Client: What is the target?

Consultant: A core-binding (CB) domain-containing protein from Pseudonocardia, possibly just one domain of it. The site spans a helical face and the nearby N-terminal stretch.

Client: The target sequence is: MNITGTTLGPFVAWLVTRERDEQTRRRHRMVVEHYLVWCRTERVPRHERRARYLAVPPGGITGDHAAEALERFDEFRRIQALTEVADR

The starting nanobody, numbered sequentially like the target, is: EVQLQASGGGLVQAGGSLRLSCAASRSIFSDNAMGWYRQAPGKQRELVASIGSYGLTYYPDSVKGRFAISRDNAENTVYLQMNSLKPEDTAVYYCNTVGIDEPDFWGQGTQVTVSS

Consultant: Every structure and binding effect we discuss is computed, not measured.

Client: Take binder mutations A to Y at position 33, G to A at 52 and P to L at 103. A33 rests on target E33, G52 grazes it, and P103 grazes target T6.

Consultant: This mutant ranks worse than the start. It has no reliable pose, so contacts cannot explain why.

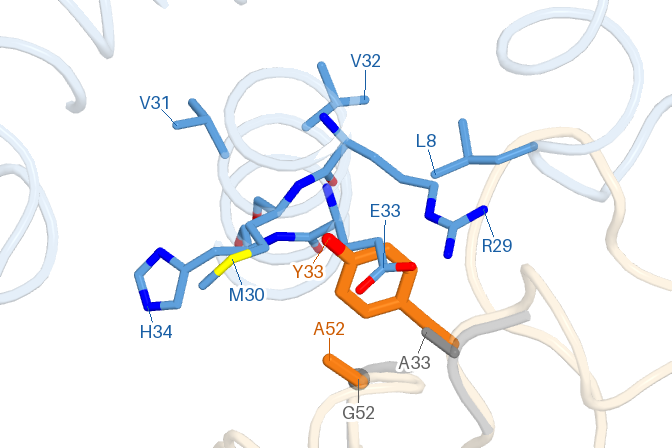
A to Y at 33 and G to A at 52, overlaid on the earlier pose near target M30, E33 and H34, with old side chains gray, new ones orange and target residues blue. Here and below, any dashes link polar atoms that lie close in one sampled model; the text counts only contacts that most of the models share.

Client: What about G to S at position 99 and F to M at 105? G99's backbone hydrogen-bonds to target R40, and F105 lies against target M1.

Consultant: Predicted affinity decreases, and the placement is again uncertain.

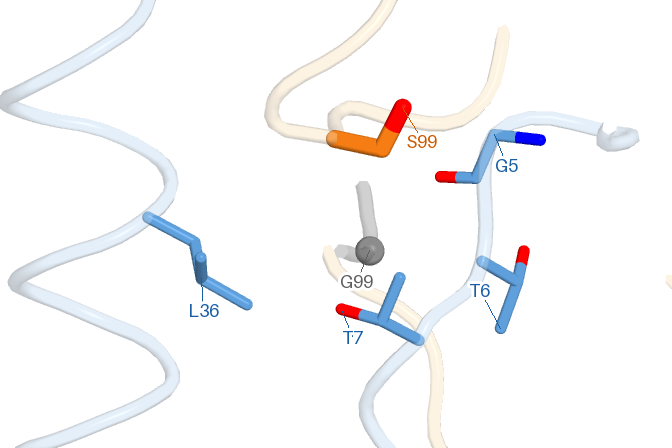
G to S at 99, near target T6, T7 and L36.

Client: And D to Q at position 31 with D to S at 101? D31 forms a salt bridge with target R29, and D101 touches target T6.

Consultant: That is a poorer predicted binder, with no dependable pose. Losing the charge pair may contribute. The start remains the best design so far.

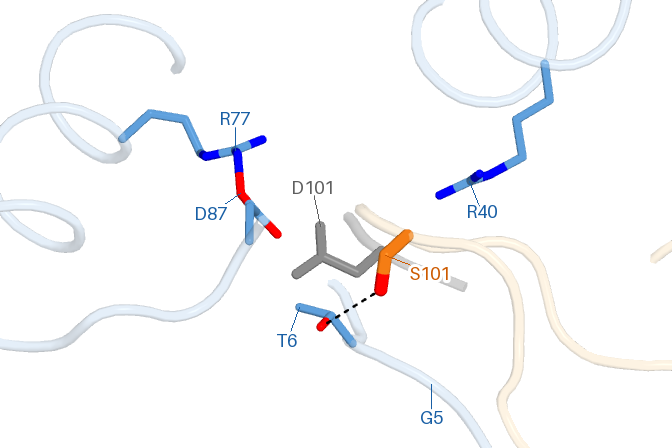
D to S at 101, near target T6, R40 and R77.

Client: Try G to T at position 52 and G to D at 99, the glycines by target E33 and R40.

Consultant: Predicted affinity is far higher, and both mutations carry forward. T52 in CDR2 packs against target E33. D99 in CDR3 keeps the backbone bond to R40, nestles against target T6 and T7, and hydrogen-bonds to T7's side chain and backbone. Both plausibly fill space that glycine leaves empty, though their shares are unknown.

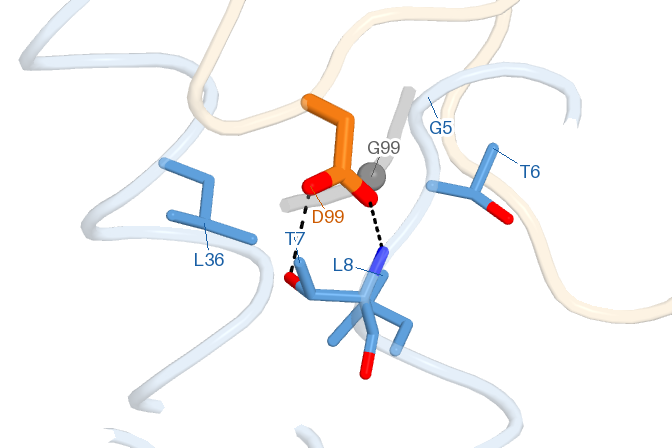
G to D at 99, near target T6, T7 and L8.

Client: What of I to L at position 100 alone? I100 now touches target L36 and R77.

Consultant: It ranks better and becomes the best design so far. L100 contacts target T7 and L36. Leucine branches farther from the backbone and may fit this spot more comfortably, despite some lost polar contacts nearby.

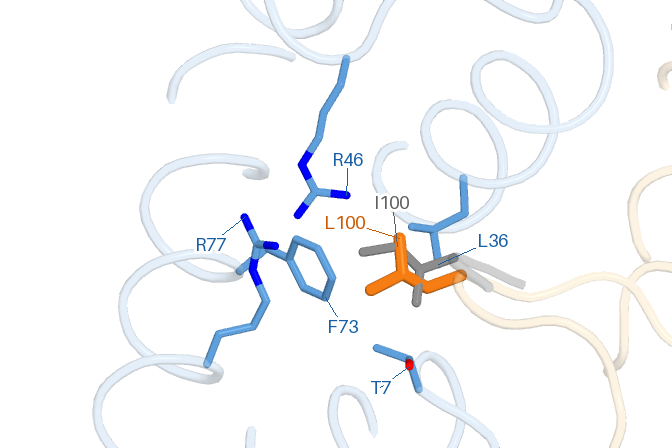
I to L at 100, near target T7, L36 and R77.

Client: Consider S to F at position 53, Y to N at 58 and D to F at 101. S53 hydrogen-bonds to target R29 and E33. Y58 bonds to target H34 and covers V37 and T41, while D101's backbone bonds to target R40.

Consultant: The mutant is expected to be a much weaker binder. N58 keeps the H34 bond and F101 the R40 bond, but F53 retains only a backbone bond to E33. Losing serine's hydroxyl beside two charged residues is a plausible cost.

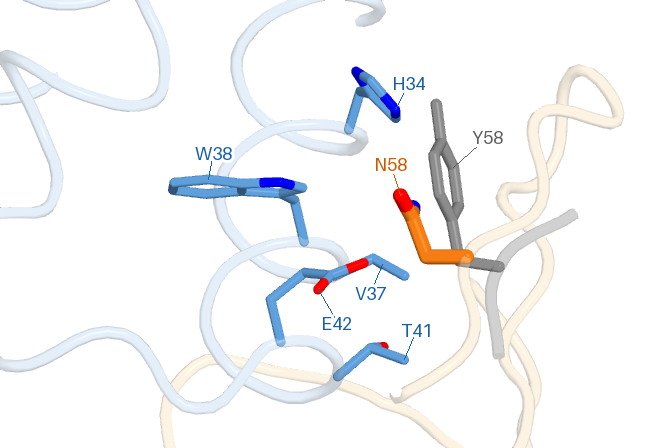
Y to N at 58, near target H34, W38 and T41.

Client: How about S to Y at position 53, L to T at 100 and E to D at 102? S53 bonds to target R29 and E33, L100 touches target T7 and L36, and E102 skims target R40.

Consultant: Predicted affinity falls sharply, and no trustworthy pose emerges. Bulk at 53 or lost hydrophobic surface at 100 could be responsible.

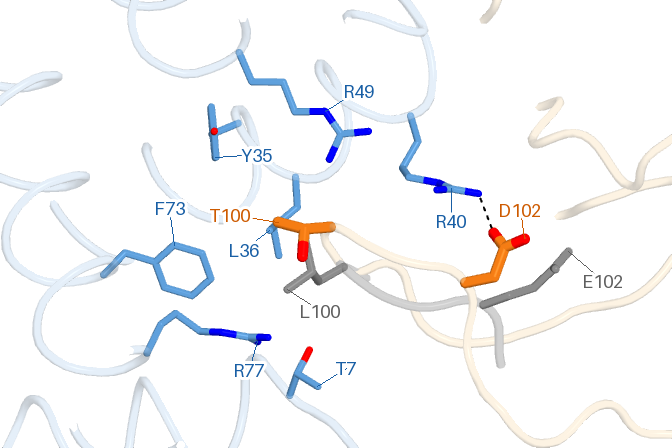
L to T at 100 and E to D at 102, near target T7, L36 and R40.

Client: And N to R at position 32 with V to Y at 98? N32 hardly reaches target E33, while V98 sits against target V37 and R40.

Consultant: This ranks far worse, with its position unresolved. The larger side chains may crowd the interface.

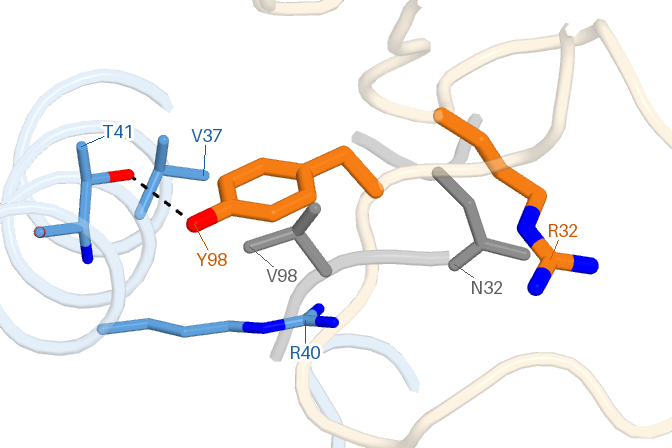
V to Y at 98 and N to R at 32, with target V37, R40 and T41.

Client: Take S to G at position 50 and S to N at 53. S50 hydrogen-bonds to target T41, and S53 to target R29 and E33.

Consultant: It is a much poorer predicted binder. G50 only brushes target V37, and N53 keeps just the backbone bond to E33. Even a polar replacement misses serine's bonds, suggesting that short hydroxyl side chains suit these spots.

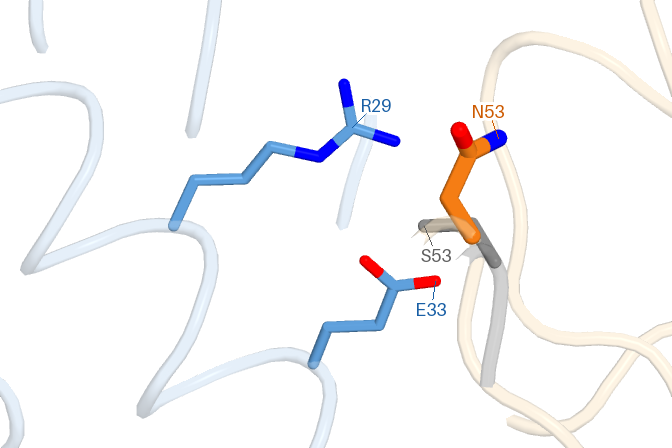
S to N at 53, near target R29 and E33.

Client: What about D to E at position 99 and L to N at 100? D99 bonds to the backbone of target T7 and L8, and L100 touches T7 and L36.

Consultant: Predicted affinity is far lower. E99 keeps only its backbone bond to target R40, and N100 trades packing for a bond to T7. The right charge at 99 may be insufficient without the right length, though the leucine is lost too.

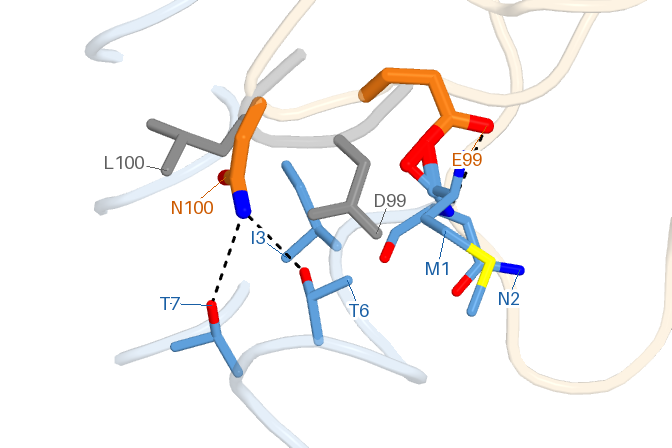
D to E at 99 and L to N at 100, with the old binder overlaid on the new pose near target I3, T6 and T7.

Client: And Y to L at position 54 alone? Y54 lies on target M30 and E33 and bonds to M30's backbone.

Consultant: The mutant ranks worse. L54 makes only glancing contact with target R29, M30 and E33. A flat ring probably covers this surface better.

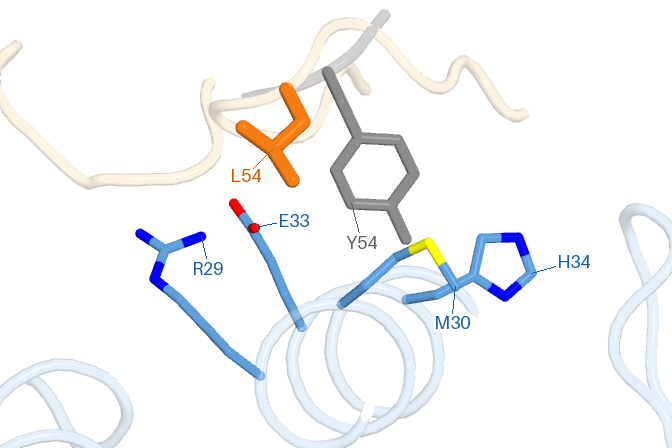
Y to L at 54, near target R29, M30 and E33.

Client: Try Y to F at position 59 and D to N at 99. Y59 skims target T41 and E42, and D99 holds the backbone of target T7 and L8.

Consultant: A much weaker binder is expected. F59 remains peripheral, while N99 loses the T7 and L8 bonds. I suspect those backbone NH groups prefer a carboxylate. The best design so far is still the one that introduced L100.

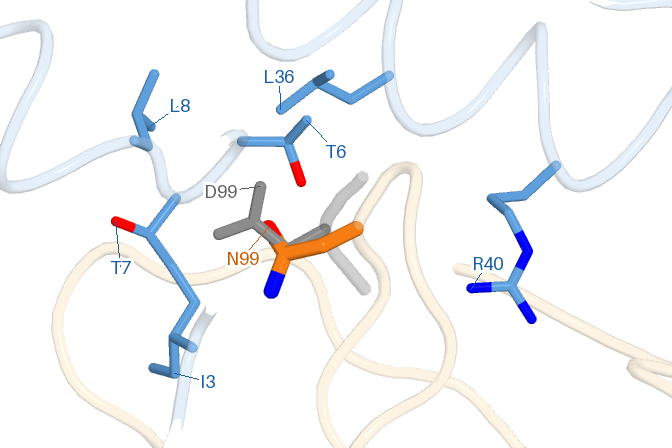
D to N at 99, near target T7, L8 and R40.

Client: Consider Y to N at position 58, Y to N at 59 and V to I at 98. Y58 contacts target H34, V37 and T41, Y59 skims T41 and E42, and V98 touches V37 and R40.

Consultant: Predicted affinity increases, and all three are kept. The pose shifts: I98 pairs backbone to backbone with target I3, and binder D31 and N32 bond to target T4. N58 bonds to target H34 and touches W38 and T41, while N59 stays marginal. The new grip on the N-terminal stretch may explain the gain. N58 also appears in an earlier, poorer mutant, so context matters.

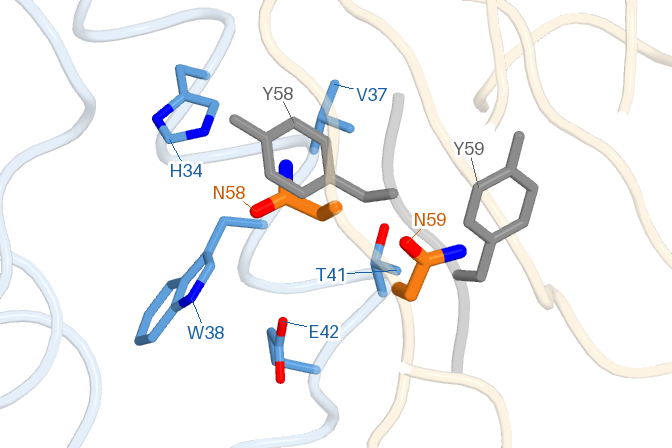
Y to N at 58 and 59, near target H34, W38, T41 and E42.

Client: What of Y to H at position 54, N to M at 58 and D to G at 101? Y54 rests on target M30, N58 contacts target H34, W38 and T41, and D101 scarcely meets target R40.

Consultant: This better predicted binder becomes the best design so far. H54 keeps a ring on M30, and G101's backbone bonds to R40. M58 spreads across target H34, V37, W38 and T41, a largely nonpolar patch that plausibly suits a flexible hydrophobic chain. No mutation earns sole credit.

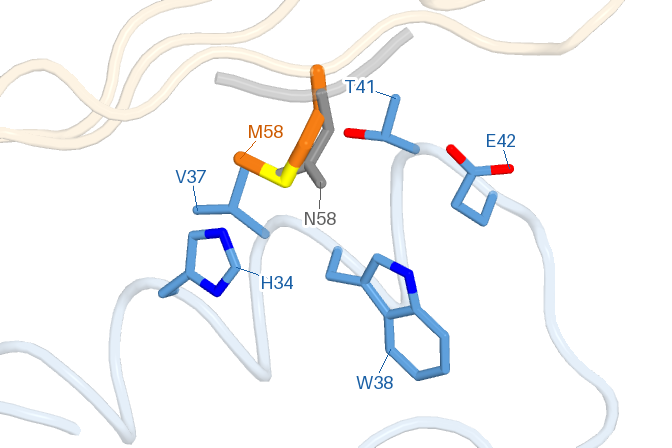
N to M at 58, near target H34, V37, W38 and T41.

Client: And I to G at position 98 with D to G at 99? I98 pairs with target I3 and touches V37 and R40. D99 now contacts target M1, N2 and R40.

Consultant: Predicted affinity is lower. Both glycines hardly touch the target, and the CDR1 bonds to target T4 vanish. Lost packing and a floppier loop are likely causes.

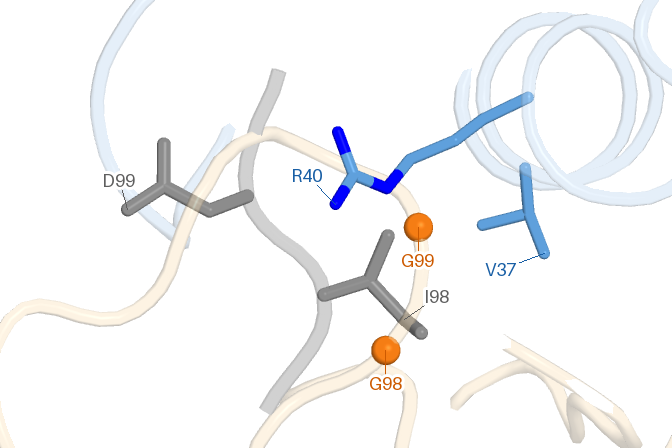
I to G at 98 and D to G at 99, with the old binder overlaid on the new pose near target V37 and R40.

Client: Take D to N at position 31, T to G at 52 and D to Y at 99. D31's backbone bonds to target T4 and R29, T52 touches target E33, H34 and V37, and D99 contacts target M1, N2 and R40.

Consultant: It ranks far worse. N31 loses the T4 bond, G52 gives up its packing, and Y99 leans on target I3 without bonding to M1. Each loss could contribute.

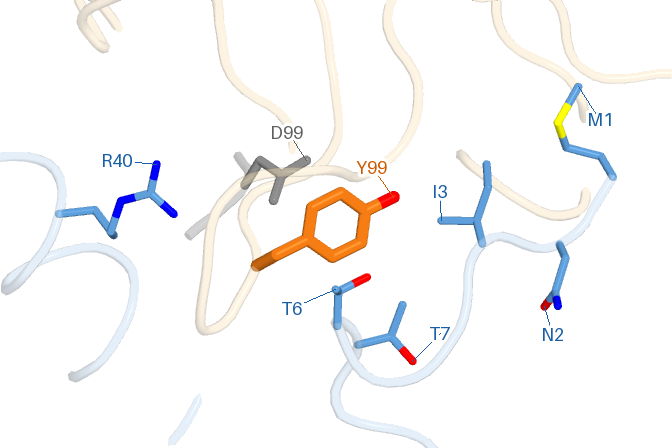
D to Y at 99, near target M1, N2, I3 and R40.

Client: Which design is best overall?

Consultant: The one that introduces H54, M58 and G101, retaining T52, N59, I98, D99 and L100. It ranks far better than the start, with a confidently predicted interface: EVQLQASGGGLVQAGGSLRLSCAASRSIFSDNAMGWYRQAPGKQRELVASITSHGLTMNPDSVKGRFAISRDNAENTVYLQMNSLKPEDTAVYYCNTIDLGEPDFWGQGTQVTVSS

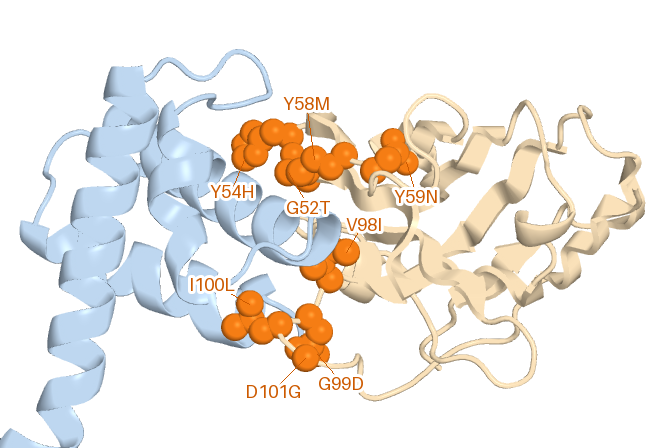
The final complex, with the target pale blue, the binder pale orange and side chains that differ from the start as orange spheres.

Client: So what does this target want?

Consultant: Along the target helix from R29 to T41, the predictions favor binder serines at 50 and 53 for hydrogen bonds, threonine at 52 for close packing, a ring at 54 and methionine at 58. Toward the target's N-terminal stretch, they favor aspartate at 99 between hydrophobic I98 and L100, with the CDR3 backbone bonding to target I3 and R40.

They disfavor leucine at 54. They also tend to disfavor replacing S53 or D99, polar residues at 100, and glycine at 52 or 98, though that evidence comes from combined mutations.